# Editing an antibody against a zinc ribbon protein

The starting design is an antibody Fv set against the strands and loops of a zinc ribbon family protein from Tissierellia. All structures and binding outcomes here are computed predictions, not assay measurements.

Target: MSFFNIYVERENMDFYQPILCSFCGKYGRYEAYIEYHVLRFFCIPLFIVKKKFFAVSTCCNNVYLIKNREKGFMIKRKQGHNVFLLEKDLELLTENDCHGTEAAL

Starting design: VH: QVQLQESGPGLVAPSQSLSITCTVSGFSLTKYLINWVRQPPGKGLEWLGMISIRGYEYYNSALKSRLSISKDNSKSQVFLKMNSLHTDDTARYYCARNLQTRFDYWGQGTTVTVSS VL: DIVLTQSPASLSASVGETVTITCRASGNVEGVVAWYQQKQGKSPQLLVYYAHILADGVPSRFSGSGSGTQYSLKINSLQPDDFGSYYCQHGVETPLTFGGGTKLEIK

The predicted pose of the binder on its target:
């Protein structure tokens, strides 16, 4: 029984979307990733049990779940030349400290 | 229902200060940026500045020395202050909600006249 | 600062005509362009964002296009309700800037 396990592989989908970051007000990009949850027998991958899509903002390194799975697949298949990740497509998972330093003066 | 409403002094003398309050409802200032935009009579739109979710402030470079933006998340209010007023500062002043890269909701605006 | 130059500054057209308003940026804005309509005495309203995405409730006779430094807003089959002022705006850096505006008048 201990010969089976699930491991996670992450792949950059080569997607970039310019954004103005709401958290810090700096220019940045969403970068998109696919995460595969793969069942293994020993070191042999058997099949993918789950796929998840994520966006990471370059300004703050915030991590978002891409809730709109259709857009996730379009990005992965390179079939969405004008695909944009809107706020309604995303759920914030990890909020990190922004690198913005412009305070009020 | 998303709403923004500006409240300002109406008439202000030159060299004095302007204070405008933007009161928002239907959304949280912890989730959206707020921008300030003005429009002189018969002229175009001029971006004044913005305040981010975390309170970082950005200003129009030509006006930066005279502007201050702040907010109170618990009161759902954003504040604009402009010092050393000139007659050229006569305009309609708007606050607007920023969604990523665009202003999706605007207040009705408040007119400020700078005159002796 | 990125400067947006709109043309024409004013335009007269008849109901049913198709018009195009252009916005040229002084630097690459990467498709991060929004268009606003402002009717007389009213606040601006969002029409288009990311150069070509229609805001909710905007009629399909409006369309946006462009890339790099050149962008346009097209209004097919003008309606009486469409006249007013139109502004482009970029969102790639601070300061955010608007175009000078285009006043669309009914002929």

Numbering runs sequentially along each chain. Antibody residues are marked VH or VL, and unmarked numbered residues are the target's.

CDR-H2 follows the target from Ser22 to Gly25, pairing backbone with backbone, while VH Arg54 forms a salt bridge with Glu95. CDR-H3 meets Ile19, Leu85 and Glu87, and VL covers Pro18, Tyr27 and Phe84. Each mutant is made from, and compared with, the working design, the best so far.

## Valine in place of VH Thr101, isoleucine in place of VL Val92

VH Thr101 rests against Ile19, and VL Val92, in CDR-L3, against Tyr27. Do more hydrophobic side chains help?

Result: Predicted binding is about the same. The isoleucine keeps Tyr27, but the valine only grazes Ile19 and Leu20, suggesting little extra burial.

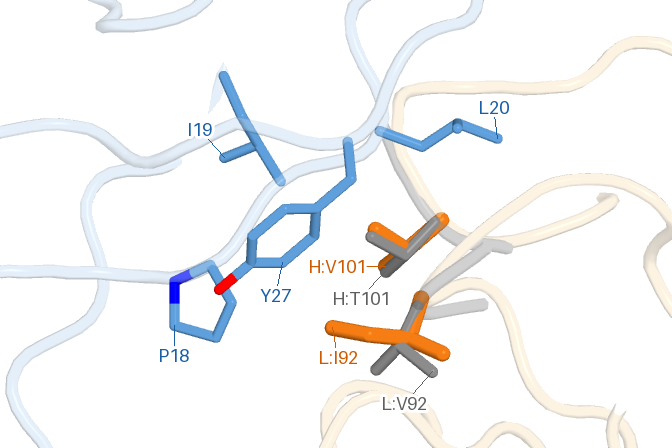
Valine at VH 101 and isoleucine at VL 92 near Ile19 and Tyr27, with old side chains gray, new ones orange and target residues blue. Only one of the repeated predictions is pictured each time, with dashes for its possible hydrogen bonds; the text goes by what most predictions agree on, which may be fewer bonds.

## Valine in place of VH Ser52, phenylalanine in place of VH Tyr56

Both original CDR-H2 residues contact Cys24, and the serine hydrogen-bonds to the Phe23 backbone. What does removing their hydroxyls do?

Result: Expected affinity hardly moves. That bond disappears, but the valine's nonpolar contact with Phe23 may compensate.

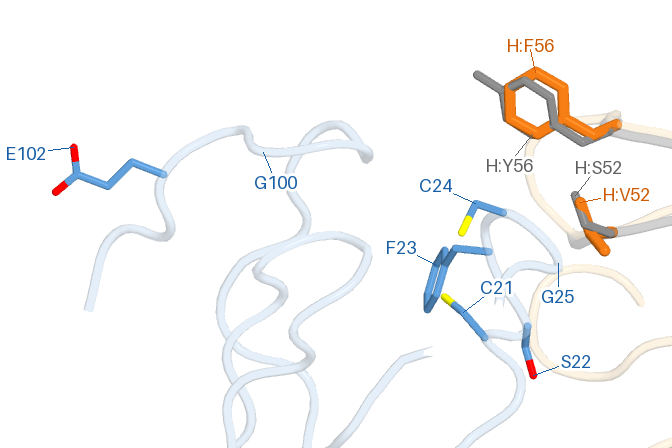
Valine at VH 52 and phenylalanine at VH 56, with Phe23 and Cys24.

## Valine in place of VH Ile53, asparagine in place of VL Val32

VH Ile53 touches Ser22 and Phe23, while VL Val32, in CDR-L1, meets Pro18. What if the first shrinks and the second turns polar?

Result: The mutant is predicted to bind about as well. The valine preserves its predecessor's contacts, while the asparagine merely brushes Pro18. A new hydrogen bond from VH Tyr56 to Asp97 may offset this.

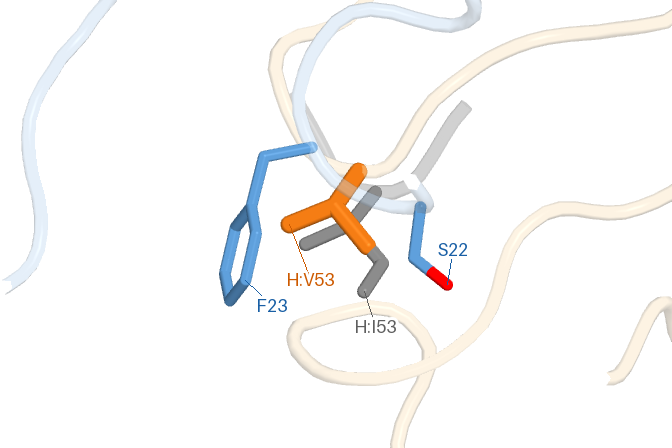
Valine at VH 53 beside Ser22 and Phe23.

## Lysine in place of VH Gln100

This CDR-H3 glutamine hydrogen-bonds to the Leu85 backbone and lies against Glu87. Does a positive charge suit that acidic neighbour?

Result: Predicted binding is weaker. Lysine bonds to Ser22 and touches Tyr30 and Glu87 without forming a salt bridge. Losing the Leu85 bond probably outweighs these contacts.

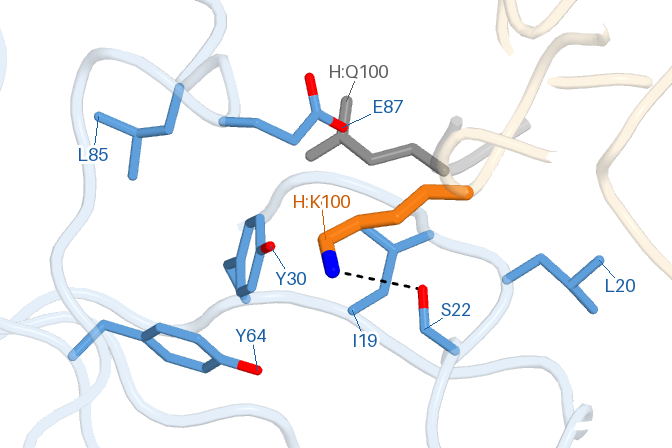
Lysine at VH 100 among Ser22, Tyr30, Leu85 and Glu87.

## Valine in place of VH Ile53

Besides touching Ser22 and Phe23, this isoleucine pairs its backbone with that of Ser22. How does valine fare without a companion edit?

Result: Predicted affinity is essentially unchanged. These interactions all survive, so the extra methyl group appears dispensable.

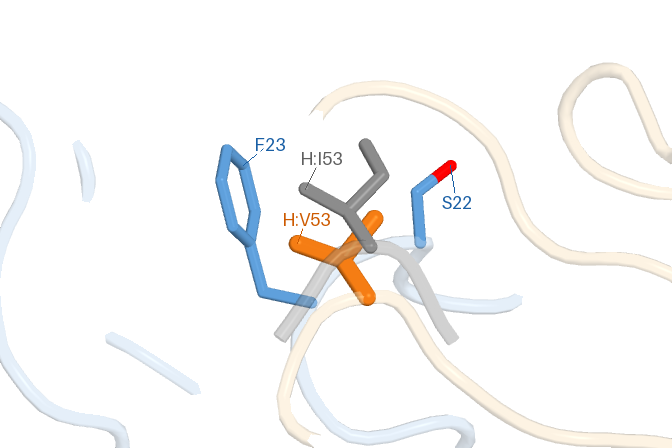
Valine at VH 53 with Ser22 and Phe23.

## Phenylalanine in place of VH Ile53, aspartate in place of VH Arg54

Both original residues lean on Phe23, and the arginine also engages Glu95 and the Asn96 backbone. What follows from added bulk and a reversed charge?

Result: This mutant is predicted to bind far worse. Backbone pairing persists, but aspartate loses the arginine's other contacts. Repulsion from Glu95 is a plausible cause, though the phenylalanine may contribute.

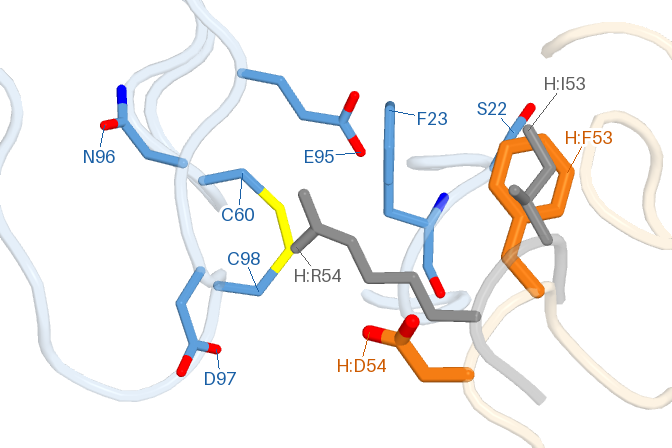
Phenylalanine at VH 53 and aspartate at VH 54, with Phe23, Glu95 and Asn96.

## Arginine in place of VL Leu96

This CDR-L3 leucine makes no consistent contact with the target. Can a longer, charged side chain matter here?

Result: The edit is predicted to stabilize the complex and joins the working design. Arginine only skims Leu20 and Tyr27, but nearby VL Thr94 gains hydrogen bonds to Tyr27. The benefit may therefore be indirect, through the positioning of the loop.

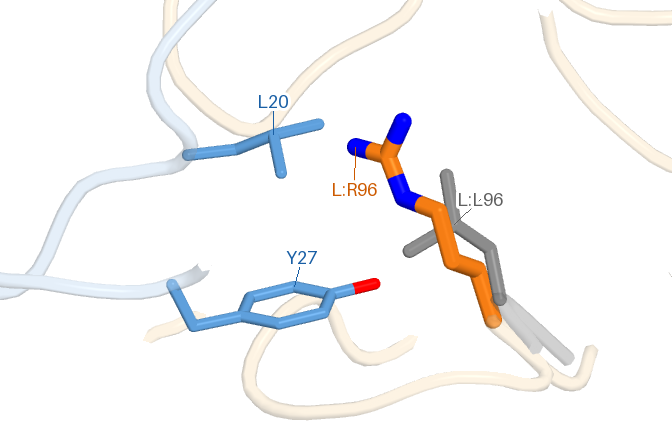
Arginine at VL 96 near Leu20 and Tyr27.

## Glutamine in place of VL Glu93

In the new working design, this CDR-L3 glutamate bonds to Tyr27 through its own backbone. Does its charge count?

Result: Computed binding stays level. Glutamine keeps the bond, which presumably needs no side-chain charge.

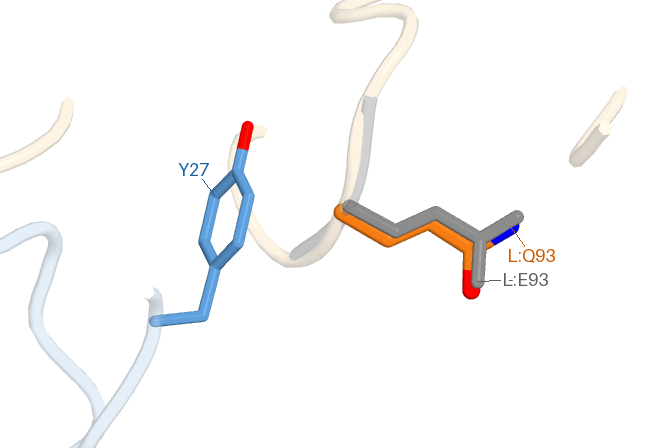
Glutamine at VL 93 beside Tyr27.

## Leucine in place of VH Asn98, lysine in place of VL Tyr49

The CDR-H3 asparagine lightly touches Leu20 and Ser22, and the framework tyrosine lies against Leu86. What if the first becomes hydrophobic and the second charged?

Result: The pair is expected to reduce affinity. Leucine settles against Leu20 and lysine retains Leu86, but VH Gln100 loses a hydrogen bond to Glu87 and VH Thr101 leaves Ile19. Either edit might have disturbed how CDR-H3 sits.

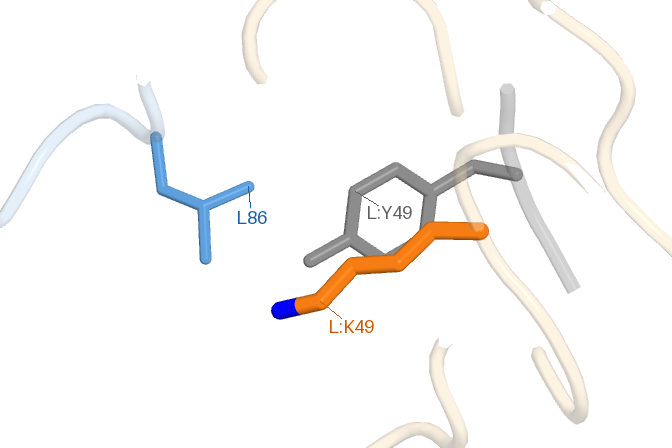
Lysine at VL 49 beside Leu86.

## Tyrosine in place of VH Gln100

The glutamine now hydrogen-bonds to both Glu87 and the Leu85 backbone. How does an aromatic ring compare?

Result: Predicted binding is much weaker. Tyrosine touches Ile19 and Glu87 and bonds to Tyr30, but gives up the glutamine's hydrogen bonds. As with lysine, new contacts seem a poor exchange for the Leu85 anchor.

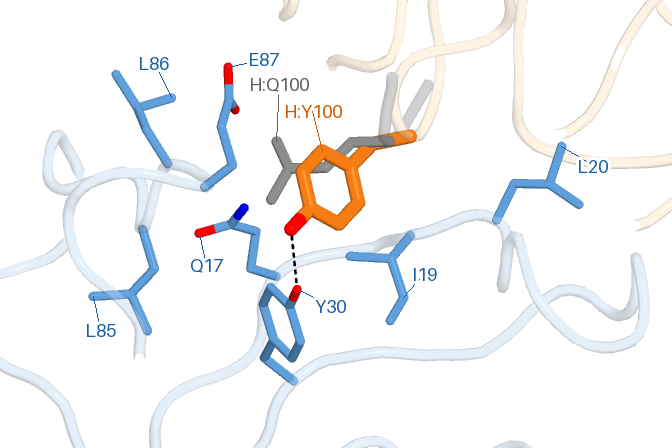
Tyrosine at VH 100 among Ile19, Tyr30, Leu85 and Glu87.

## Tryptophan in place of VH Met50, serine in place of VL Glu93

The CDR-H2 methionine covers Leu20 and Gly25, while the glutamate's backbone holds Tyr27. What comes of enlarging one and shortening the other?

Result: Together they are predicted to destabilize the complex. Those contacts remain and tryptophan adds Tyr27, but VH Tyr58 no longer rests on Cys24, and VH Gln100 parts from Glu87. The bulky ring may shift the fit.

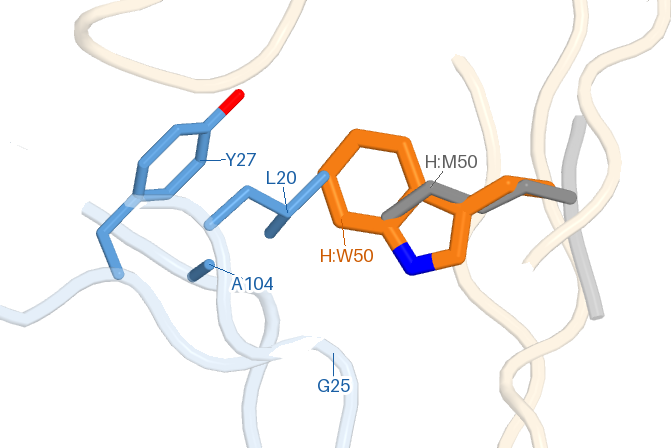
Tryptophan at VH 50 with Leu20, Gly25 and Tyr27.

## Arginine in place of VL His52, isoleucine in place of VL Glu93

The CDR-L2 histidine sits against Phe84, and the glutamate bonds to Tyr27. Does a more positive VL make a difference?

Result: Little changes in predicted binding. Arginine keeps Phe84 and bonds to Asn82, while VL Ile93 and VL Thr94 lack the Tyr27 bonds. Gains and losses may cancel.

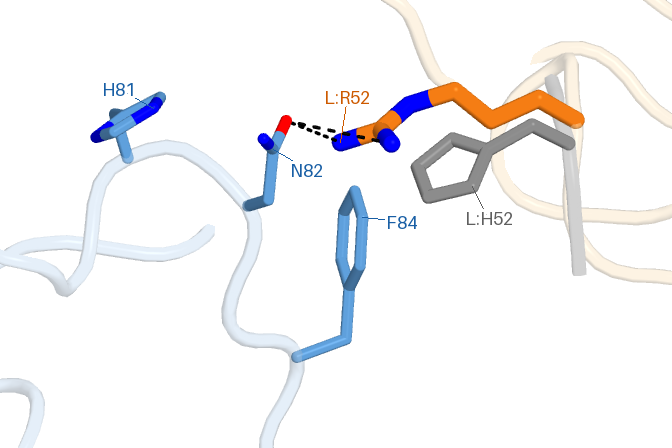
Arginine at VL 52 near Asn82 and Phe84.

## Histidine in place of VH Arg54, isoleucine in place of VL Thr94

The arginine engages Phe23, Glu95 and Asn96, and the threonine bonds to Tyr27. How much depends on these side chains?

Result: Expected affinity is similar. Histidine retains Phe23 and hydrogen-bonds to Glu95, while isoleucine lies against Tyr27. The salt bridge appears replaceable, at least in this combination.

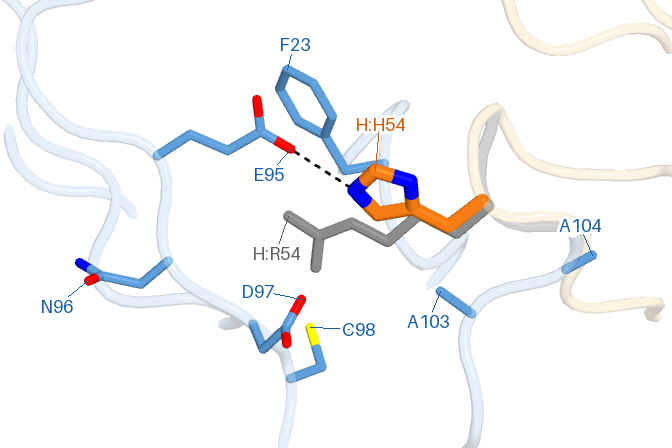
Histidine at VH 54 with Phe23 and Glu95.

## Phenylalanine in place of VH Leu33, tyrosine in place of VH Arg54

The CDR-H1 leucine meets Leu20 and Ser22, and the arginine reaches from Phe23 to Glu95. Do aromatic rings fit these sites?

Result: The mutant is predicted to bind worse. Tyrosine keeps Phe23 and bonds to Glu95 but not Asn96, phenylalanine loses Leu20, and CDR-L3 loses its Tyr27 bonds. These losses probably matter, but cannot be assigned to either edit.

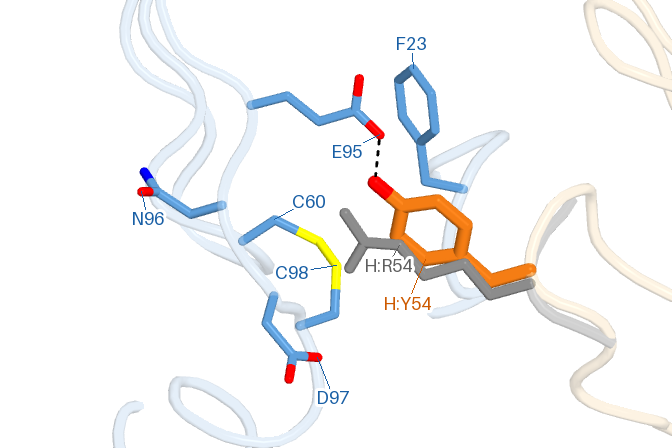
Tyrosine at VH 54 near Phe23, Glu95 and Asn96.

## Tyrosine in place of VH Arg54, glutamine in place of VL His52

Again the arginine holds Phe23, Glu95 and Asn96, while the histidine touches Phe84. How does tyrosine fare with this partner?

Result: Predicted binding is stronger, and both edits enter the working design. Tyrosine contacts Phe23 and Cys98 and hydrogen-bonds to Glu95 and the Asn96 backbone, while glutamine keeps Phe84. VH Tyr56 now reaches Gly100, and VH Tyr58 the backbone of the target's Thr101. A broader hold on this target loop may explain the gain, though neither edit is tested alone.

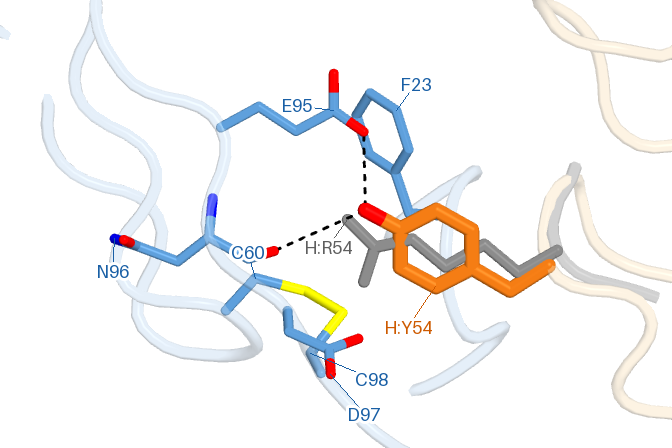
Tyrosine at VH 54 with Phe23, Glu95, Asn96 and Cys98.

## Arginine in place of VH Lys31

This CDR-H1 lysine has no lasting target contact. Does arginine find one?

Result: Predicted affinity holds steady, probably because arginine also stays clear of the target. The lysine is retained.

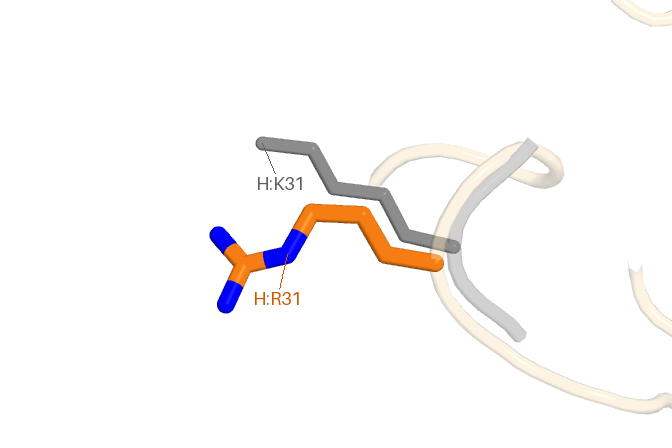
Arginine at VH 31, with no target residue close enough to draw.

## What does this target want?

The best design carries tyrosine in place of VH Arg54, glutamine in place of VL His52 and arginine in place of VL Leu96. It is predicted to bind far better than the start, with a confidently modelled interface.

Final design: VH: QVQLQESGPGLVAPSQSLSITCTVSGFSLTKYLINWVRQPPGKGLEWLGMISIYGYEYYNSALKSRLSISKDNSKSQVFLKMNSLHTDDTARYYCARNLQTRFDYWGQGTTVTVSS VL: DIVLTQSPASLSASVGETVTITCRASGNVEGVVAWYQQKQGKSPQLLVYYAQILADGVPSRFSGSGSGTQYSLKINSLQPDDFGSYYCQHGVETPRTFGGGTKLEIK

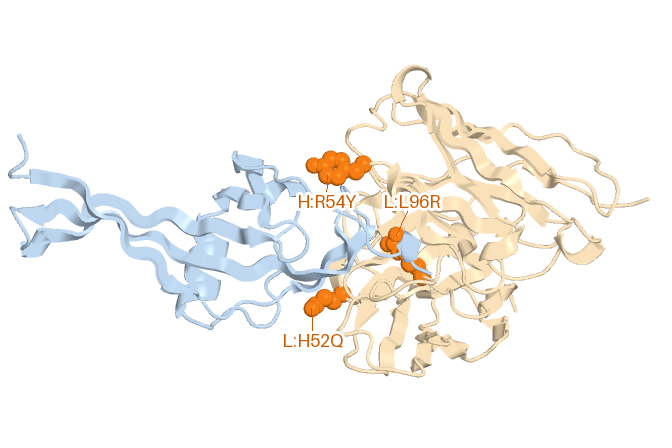
The final complex, with the target pale blue, the antibody pale orange and the changed side chains as orange spheres.

The predictions favor CDR-H2 backbone pairing with Ser22 and Phe23, with either isoleucine or valine at VH 53. At VH 54 they favor a side chain that covers Phe23 and can donate a hydrogen bond to Glu95, and at VH 100 a glutamine anchored to the Leu85 backbone. In VL, they favor continued contact between CDR-L2 and Phe84, and arginine at VL 96, which may help CDR-L3 engage Tyr27.

They disfavor lysine or tyrosine at VH 100. Aspartate at VH 54, larger rings at VH 33 or VH 50, and leucine at VH 98 with lysine at VL 49 also look best avoided, although that evidence comes from paired edits. Across this surface, a new contact needs weighing against the ones it displaces.